The target is an Hpt domain-containing protein from Celeribacter sp.

Target sequence: MINISSLKTLENEIGYEDFMEVATLFLSEMDEALEKLPQIKDAPAMGDTLHFLKGASLNLGLTEFSELCISGEHHAKLGQIDAIDSAKIAEVYTASRHCLTDYLSGIGNTD

Starting nanobody, numbered sequentially along the chain: EVQLVESGGGLVQAGGSLRLSCVASGITPGSFASAWYRQPPGNERDWVATIIGGRSKAADSVKGRFTVSRDNAKNTLYLQMNSLEPEDTATYYCWDMFDYIWGQGTLVTVSS

Computed backbone of the complex, before any changes:
């Protein structure tokens, strides 16, 4: 579901507190993109959106979700917008997002 | 191939301003997320600011003084640095988070 090694690498590069802010920034942008995804009817716009989701998800270690974004971007580049299952993409994103936020809560839990 | 080239560094007096540029080539315009990092002399690289889509965030140490922005038509990332302090002296690097590449860096020296 998520690649912890990728997350730790990003955390080490940025520092814990800034990493949490950057991760929140990524999630906010991805949430907005996912809300718009079912309404995108233009293949270039869909491709751009999926390209962004791919890059953001790879940075956050969402490898399973990123594979759907890679496939969708490929279809969009071929003008095959009907081949892109936006409902499935949203479903996997939701599961991946929960896994990530659970992980982030665990490392951020300092008493 | 993707390349990032930083420019705009130099010597500036404390309280002054500089605008750094990072020009990306080999990337589709408007399709990269980027960050600015800096490496003070003799220290490790520190995160400065990130822009992702339409949202940006700056490190607390530079919040309110530094602004990151992007010109998608020119495939260029900017860092506007105001109210510079000697502690801002560093080599500033552009980082493309999607293609995992760094620029060569541009040196900023803030004199008191």
């Amino acid at each position: 579901m998520i690649n912890i090694s990728s997350l730790k690498t990003l955390e080490n590069e940025i520092g814990y507190e800034d990493f949490m802010e950057v991760a929140t920034l990524f999630l906010s942008e991805m949430d907005e993109a996912l809300e718009k995804l079912p309404q995108i009817k233009d293949a270039p716009a869909m491709g751009d959106t999926l390209h962004f989701l791919k890059g953001a998800s790879l940075n956050l270690g969402l490898t399973e979700f990123s594979e759907l974004c890679i496939s969708g971007e490929h279809h969009a580049k071929l003008g095959q917008i009907d081949a892109i299952d936006s409902a499935k993409i949203a479903e996997v994103y939701t599961a991946s997002r929960h896994c990530l936020t659970d992980y982030l809560s665990g490392i951020g839990n300092t008493d | 191939e993707v390349q990032l080239v930083e420019s705009g560094g130099g010597l500036v007096q404390a309280g002054g301003s500089l605008r750094l540029s990072c020009v990306a080539s080999g990337i589709t315009p408007g399709s990269f997320a980027s960050a600015w990092y800096r490496q003070p002399p003799g220290n490790e690289r520190d995160w400065v600011a990130t822009i992702i889509g339409g949202r940006s965030k700056a490190a607390d140490s530079v919040k309110g003084r530094f602004t990151v922005s992007r010109d998608n038509a020119k495939n260029t990332l900017y860092l506007q640095m105001n109210s510079l302090e000697p502690e801002d002296t560093a080599t500033y690097y552009c980082w493309d988070m999607f293609d995992y590449i760094w620029g060569q860096g541009t040196l900023v020296t803030v004199s008191s």

All structures and binding outcomes here are computed predictions, and none has been measured.

## Mutant 1: S31T and G53F

The starting nanobody is the first template, the best design so far. Its Ser31 (CDR1) grazes target His51, and its Gly53 (CDR2) lies at the edge of target Glu29 and Phe52. Once S31T and G53F are introduced, the nanobody becomes a weaker binder in the model. No reliable pose emerges. An aromatic ring may not fit where glycine sat, though either edit could be responsible.

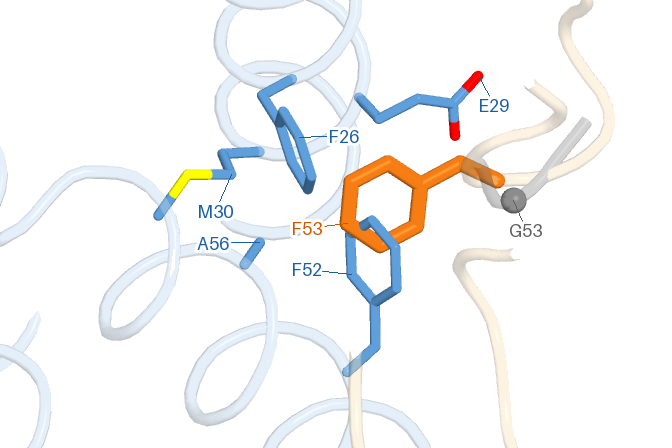
G53F on the template's pose near target Glu29 and Phe52, with the old side chain gray, the new one orange and target residues blue. The close-ups each come from a single predicted structure, whose polar contacts are dashed; the description keeps to bonds found in a majority of the models.

## Mutant 2: G53A and M97L

G53A adds a methyl group at the same glycine. M97L replaces a CDR3 methionine that rests against target Phe26 and hydrogen-bonds through its backbone to target Asn59. The predicted takeaway is that binding deteriorates sharply. The complex is too uncertain to read, but branched leucine may fit less well than flexible methionine, or position 53 may resist even a small side chain.

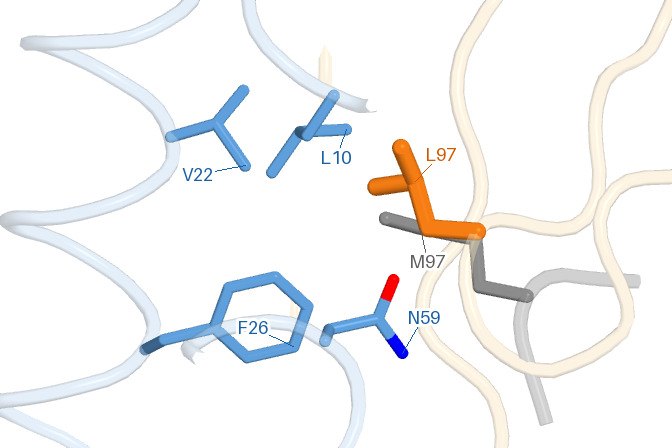
M97L with target Leu10, Val22, Phe26 and Asn59.

## Mutant 3: I52T and G54F

In CDR2, binder Ile52 nestles among target Leu25, Phe26, Glu29 and Phe52, while the backbone of binder Gly54 hydrogen-bonds to that Glu29. Relative to the template, I52T with G54F makes the predicted interaction weaker. No dependable pose results. Threonine brings a hydroxyl to a largely nonpolar patch, and phenylalanine could distort the loop.

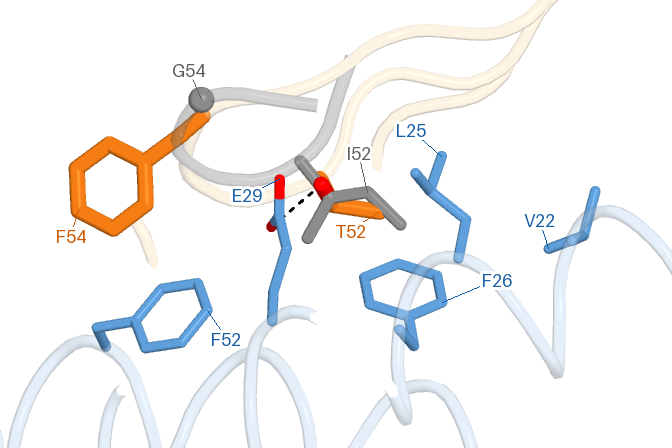
I52T and G54F with target Leu25, Phe26, Glu29 and Phe52.

## Mutant 4: I52L, G53H and Y100T

These edits reshape the binder's well-packed Ile52, enlarge its neighbor Gly53 and shorten CDR3 Tyr100, which only brushes target Asn59. If you make all three, predicted binding goes down steeply. The model cannot place the binder with confidence. Leucine keeps the hydrophobicity but moves the branch point, so shape may matter, although the other edits cloud that reading.

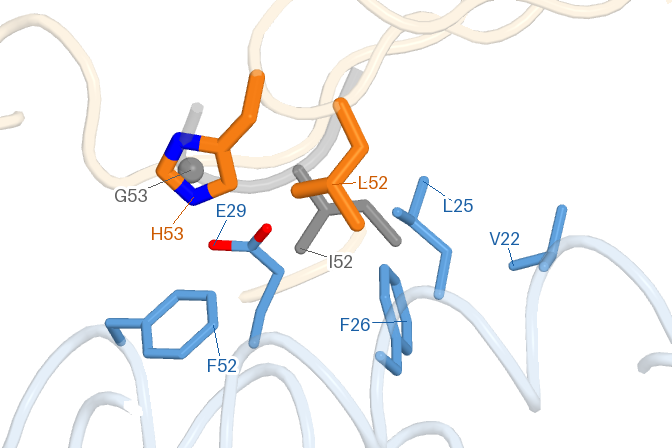
I52L and G53H with target Leu25, Phe26, Glu29 and Phe52.

## Mutant 5: G54E and S56H

Binder Gly54 supplies the backbone hydrogen bond to target Glu29, and binder Ser56, also in CDR2, lightly touches target Leu25. The G54E/S56H mutant is set against the template, and its computed binding is inferior. Its pose is unresolved. A new carboxylate beside target Glu29 would plausibly be repelled, and the loop also loses a glycine's flexibility.

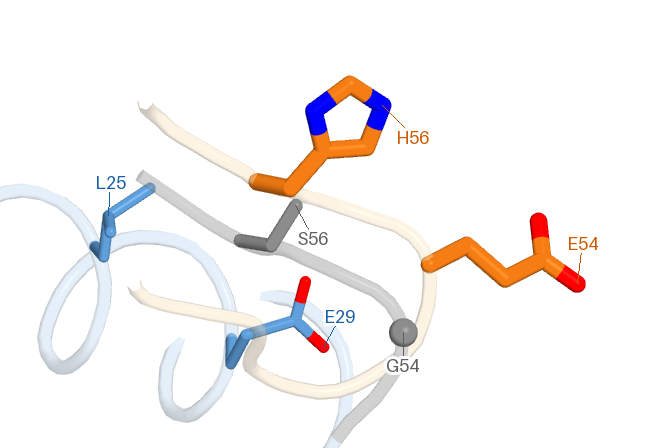
G54E and S56H with target Leu25 and Glu29.

## Mutant 6: S31N and R55P

Binder Ser31 is marginal at target His51. Binder Arg55 in CDR2, by contrast, lies along target Leu25, Ser28 and Glu29 and forms salt bridges with Glu29 and Glu32. In silico, the affinity of the S31N/R55P mutant declines relative to the template. No trustworthy pose is found. R55P is the likelier cause, since proline removes the charge and constrains the backbone.

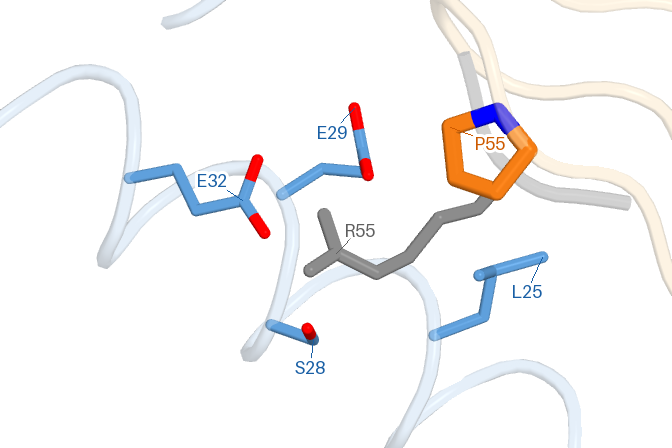
R55P with target Leu25, Ser28, Glu29 and Glu32.

## Mutant 7: S31P, R55S and K57Y

Along with the peripheral Ser31, these edits replace the binder's salt-bridging Arg55 and its CDR2 Lys57, which leans on target Glu21. Once they are introduced, the nanobody is predicted to become a much weaker binder. It has no settled position on the target. Stripping two positive charges from a loop facing an acidic helix is a likely reason, and proline may also disturb CDR1.

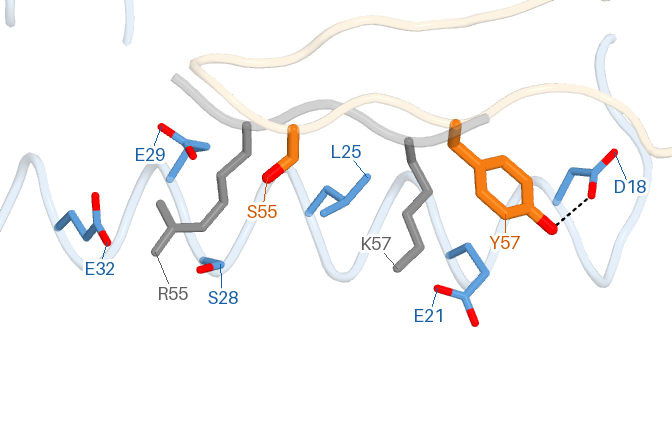
R55S and K57Y with target Asp18, Glu21, Glu29 and Glu32.

## Mutant 8: G53T and F98H

G53T puts a branched side chain on the CDR2 glycine. F98H alters the binder's CDR3 ring that covers target Phe52, Gly55 and Ala56. The takeaway from the model is that binding deteriorates. With no credible pose, the cause is open: histidine is more polar than phenylalanine, but every Gly53 replacement so far has also accompanied a loss.

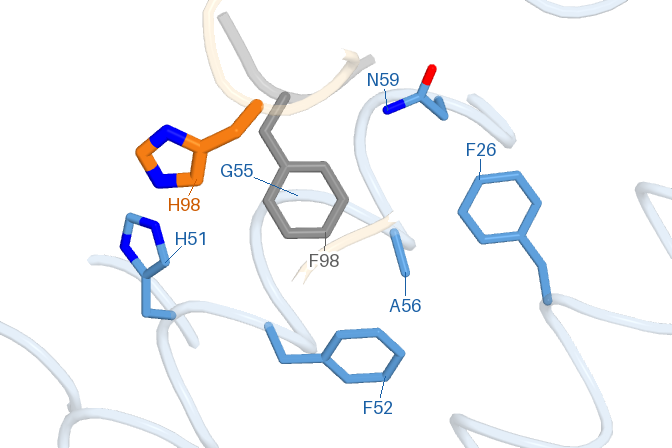
F98H on the template's pose, with target His51, Phe52, Gly55 and Ala56.

## Mutant 9: S31E and S56D

Both binder serines make only glancing contacts, Ser31 with target His51 and Ser56 with target Leu25. Relative to the template, S31E with S56D makes the modelled interaction weaker. The pose is again uncertain. Such light contacts explain little, but added negative charge probably suits this acidic surface poorly.

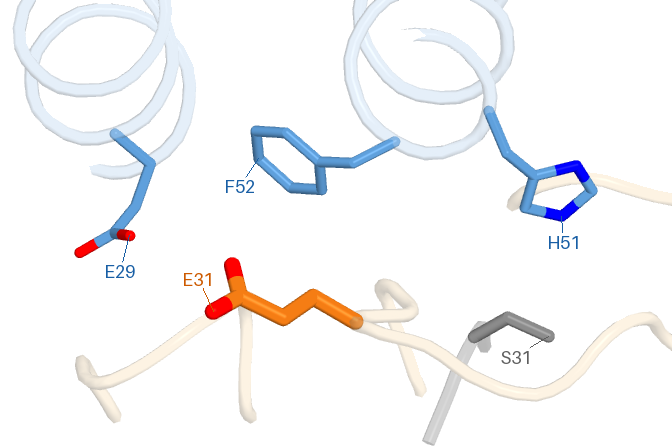
S31E with target Glu29, His51 and Phe52.

## Mutant 10: F32R and F98T

Binder Phe32 in CDR1 has no consistent target contact, while binder Phe98 sits on target Phe52, Gly55 and Ala56. If you make F32R and F98T, predicted binding goes up, and this mutant becomes the template.

Binder Arg32 now skims target His51 and Phe52, and Thr98 skims these and Gly55. The firmer gains are nearby: binder Asp99 hydrogen-bonds to target His51, and binder Tyr100 meets target Leu58, both packing against it and hydrogen-bonding to its backbone. A smaller residue at 98 may let CDR3 settle differently, though neither edit is tested alone.

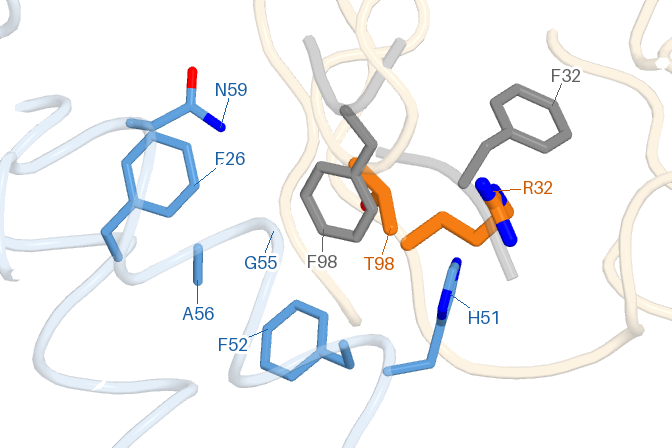
F98T and F32R with target His51, Phe52, Gly55 and Ala56.

## Mutant 11: G53R, S56N and T98D

All three binder residues touch lightly: Gly53 at target Glu29, Ser56 at Leu25, and Thr98 at His51, Phe52 and Gly55. Set against the new template, the mutant's predicted binding is far inferior. No convincing pose forms. Arginine might seem a natural partner for target Glu29, but position 53 may lack room for it, and aspartate at 98 would be costly to bury.

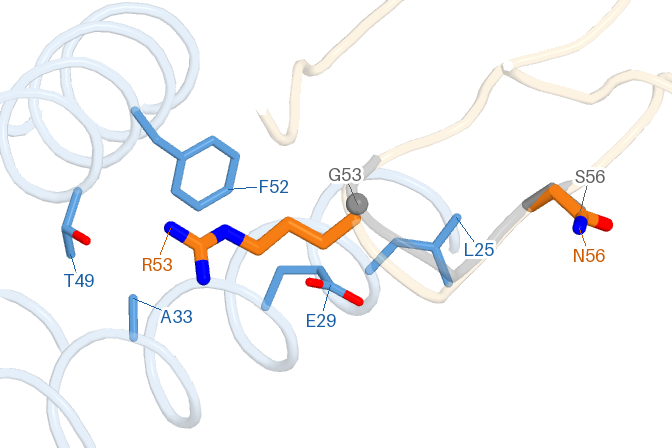
G53R and S56N on the template's pose, with target Leu25, Glu29 and Phe52.

## Mutant 12: A33L and I52V

Binder Ala33 in CDR1 contacts target Phe26, and binder Ile52 occupies the adjoining patch of Leu25, Phe26, Glu29 and Phe52. In silico, the affinity of the A33L/I52V mutant improves over the template, and both edits are carried forward.

Leu33 reaches beyond target Phe26 to Phe52, Gly55 and Ala56, the surface that binder Phe98 once covered. Val52 keeps isoleucine's partners, perhaps because it is both nonpolar and β-branched, unlike threonine or leucine. Binder Arg32, Lys57 and Thr98 gain packing with target Phe52, Val22 and His51, respectively. In exchange, binder Thr50 loses its packing with target Val22, Met97 its packing with Phe26, and Tyr100 its hydrogen bond to Leu58. Fuller coverage of the hydrophobic patch probably outweighs these losses.

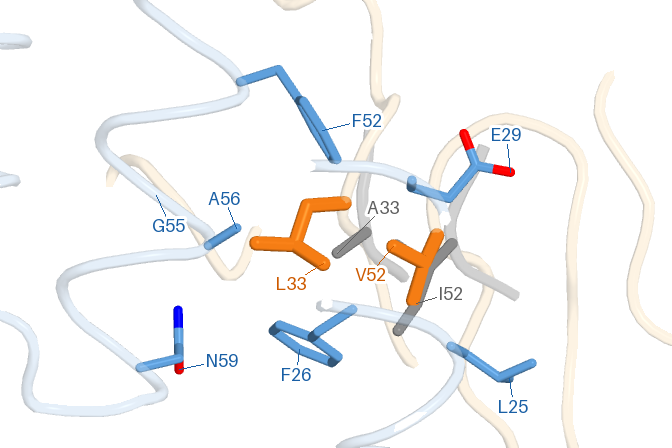
I52V and A33L with target Leu25, Phe26, Phe52, Gly55 and Ala56.

## Mutant 13: G53H and D99R

Binder Gly53 borders target Glu29 and Phe52, and binder Asp99 in CDR3 hydrogen-bonds to target His51. Once G53H and D99R are introduced, the nanobody is expected to become a far weaker binder. The model yields no firm pose. Arginine likely forfeits the hydrogen bond and brings positive charge toward target Lys54, but G53H could account for the drop as well.

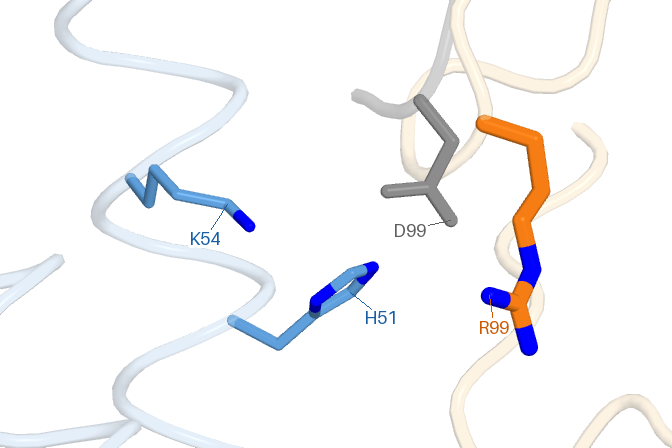
D99R on the template's pose, with target His51 and Lys54.

## Mutant 14: G53H, A59Y and T98Y

Here G53H is joined by tyrosines at binder Ala59, a CDR2 residue just touching target Asp18, and at binder Thr98, which lies against target His51 and Gly55. The computed takeaway is that binding deteriorates greatly. The binder cannot be placed reliably. Three small residues become rings at once, so crowding is plausible, especially with binder Leu33 now filling space near position 98.

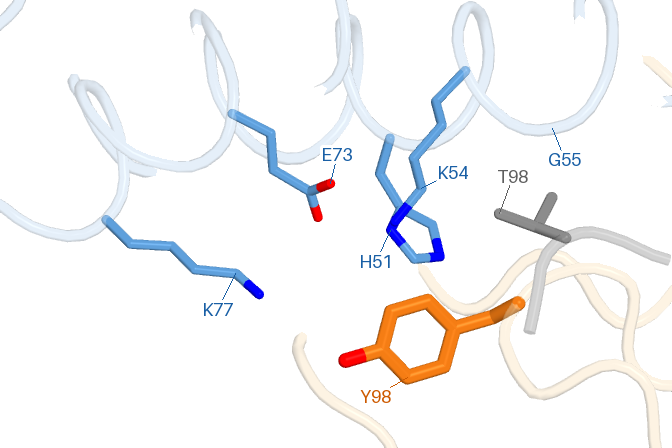
T98Y on the template's pose, with target His51, Lys54 and Gly55.

## Mutant 15: P29S, T50V and Y100R

These binder residues all make slight contacts: Pro29 (CDR1) with target His51, Thr50 (CDR2) with Phe26, and Tyr100 with Leu58 and Asn59. Relative to the template, the three edits make the predicted interaction stronger, and the mutant takes over as template.

Binder Ser29 settles against target His51, and Val50 against target Val22, while Arg100 only grazes Asn59. Binder Arg55 gains a backbone hydrogen bond to target Glu29, although binder Asp60 comes close to the like-charged Glu21. Swapping threonine's hydroxyl for a methyl suits a valine neighbor, and removing proline may relax CDR1, but the credit cannot be divided.

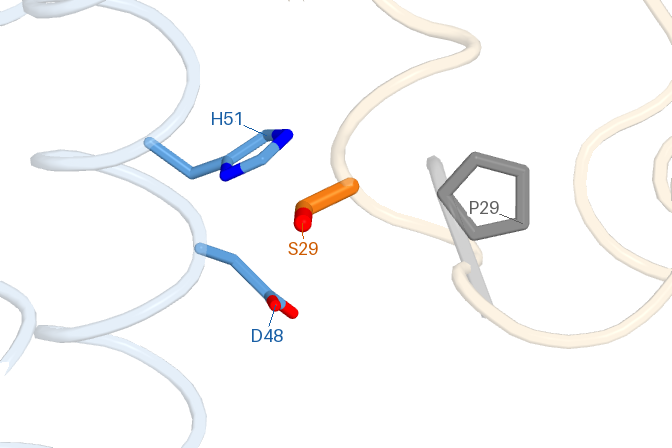
P29S with target Asp48 and His51.

## Mutant 16: G30S, S31I and S56T

In CDR1, binder Gly30 brushes target His51 and Ser31 now has no regular partner; in CDR2, Ser56 brushes target Leu25. If you make these edits, predicted binding stays put, and the template is retained.

Neither Ser30 nor Ile31 engages the target steadily, and Thr56 keeps the faint contact. Binder Arg32 gains a salt bridge with target Asp48, and Lys57 packs against Asp18. Binder Asp60 loses both a backbone hydrogen bond to target Asp18 and its unfavorable closeness to Glu21. These shifts may cancel.

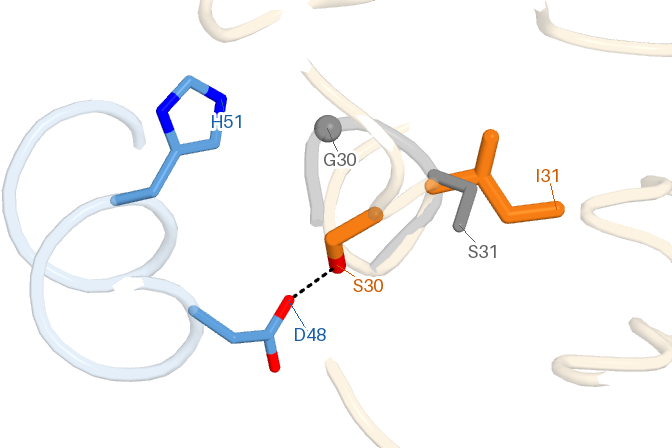
G30S and S31I with target Asp48 and His51.

## Mutant 17: A59P and R100W

Binder Ala59 sits at the fringe of target Asp18, and binder Arg100 at the fringe of Asn59. Set against the template, the A59P/R100W mutant shows inferior binding in the model.

Pro59 stays marginal, while Trp100 reaches target Thr9. In the binder's framework, Tyr37 and Trp47 gain hydrogen bonds to the backbone of target Glu13 and Ile14, and Arg45 forms a salt bridge with Glu13. However, binder Trp47 loses target Val22, and Arg55 loses its packing with Ser28 and its backbone bond to Glu29. The binder seems to tilt, gaining at the rim at the expense of more central contacts.

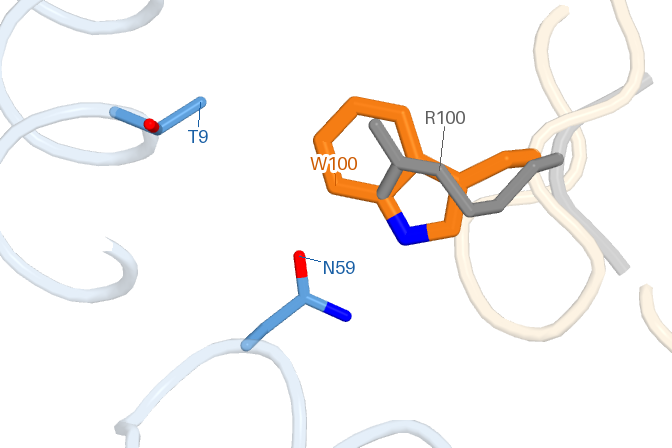
R100W with target Thr9 and Asn59.

## Mutant 18: G30S and S56T

This mutant leaves binder Ser31 alone and changes only Gly30, beside target His51, and Ser56, beside target Leu25. In silico, its affinity is on par with the template, which stays.

Both new residues keep those light contacts. Binder Arg55 and Asp60 lose their backbone hydrogen bonds to target Glu29 and Asp18, while Asp60 also escapes Glu21. Comparison with mutant 16 suggests that S31I makes little net difference.

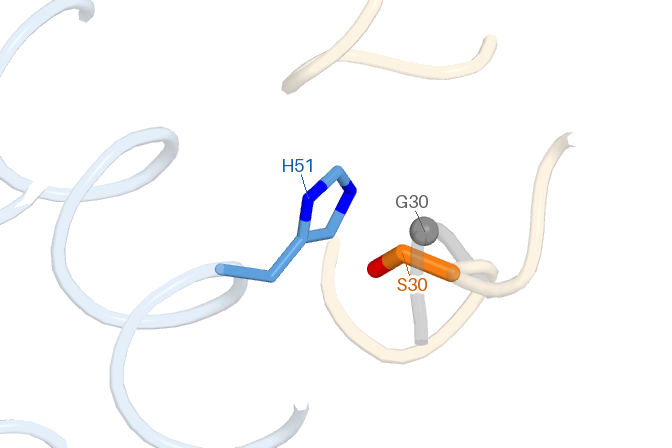
G30S with target His51.

## The resulting design

The best design is mutant 15, carrying P29S, F32R, A33L, T50V, I52V, F98T and Y100R. It has a confidently modelled interface and is predicted to bind far better than the starting nanobody.

Final sequence: EVQLVESGGGLVQAGGSLRLSCVASGITSGSRLSAWYRQPPGNERDWVAVIVGGRSKAADSVKGRFTVSRDNAKNTLYLQMNSLEPEDTATYYCWDMTDRIWGQGTLVTVSS

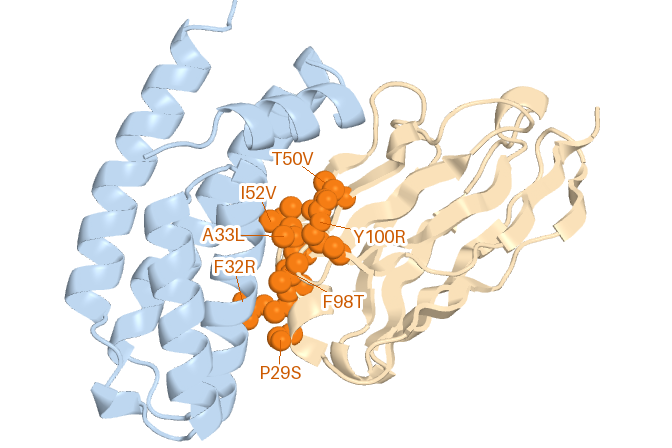
The final complex, with the target pale blue, the binder pale orange and side chains that differ from the start as orange spheres.

## What the target wants

The predictions favor a closely fitted nonpolar center. Binder Leu33 and Val52 share target Phe26 and Phe52, while Val50 and framework Trp47 cover target Val22. With leucine at 33, a compact residue such as threonine appears to suit binder position 98, against target His51 and Gly55.

Around that center, they favor positive charge toward the acidic helix: binder Arg55 for target Glu29 and Glu32, and Lys57 for Asp18 and Glu21. Hydrogen bonds link binder Asp99 to target His51, Tyr37 to Glu13, and the backbones of Gly54 and Met97 to Glu29 and Asn59. Binder Ser29 and Arg32 add packing at target His51 and Phe52.

The predictions argue against replacing binder Gly53 or Gly54, removing the CDR2 positive charges, adding acidic residues near the target's own, or trading central packing for rim contacts. Binder positions 30, 31 and 56 accept some uncharged replacements without benefit. Because every mutant combines edits, these preferences are inferences about individual positions.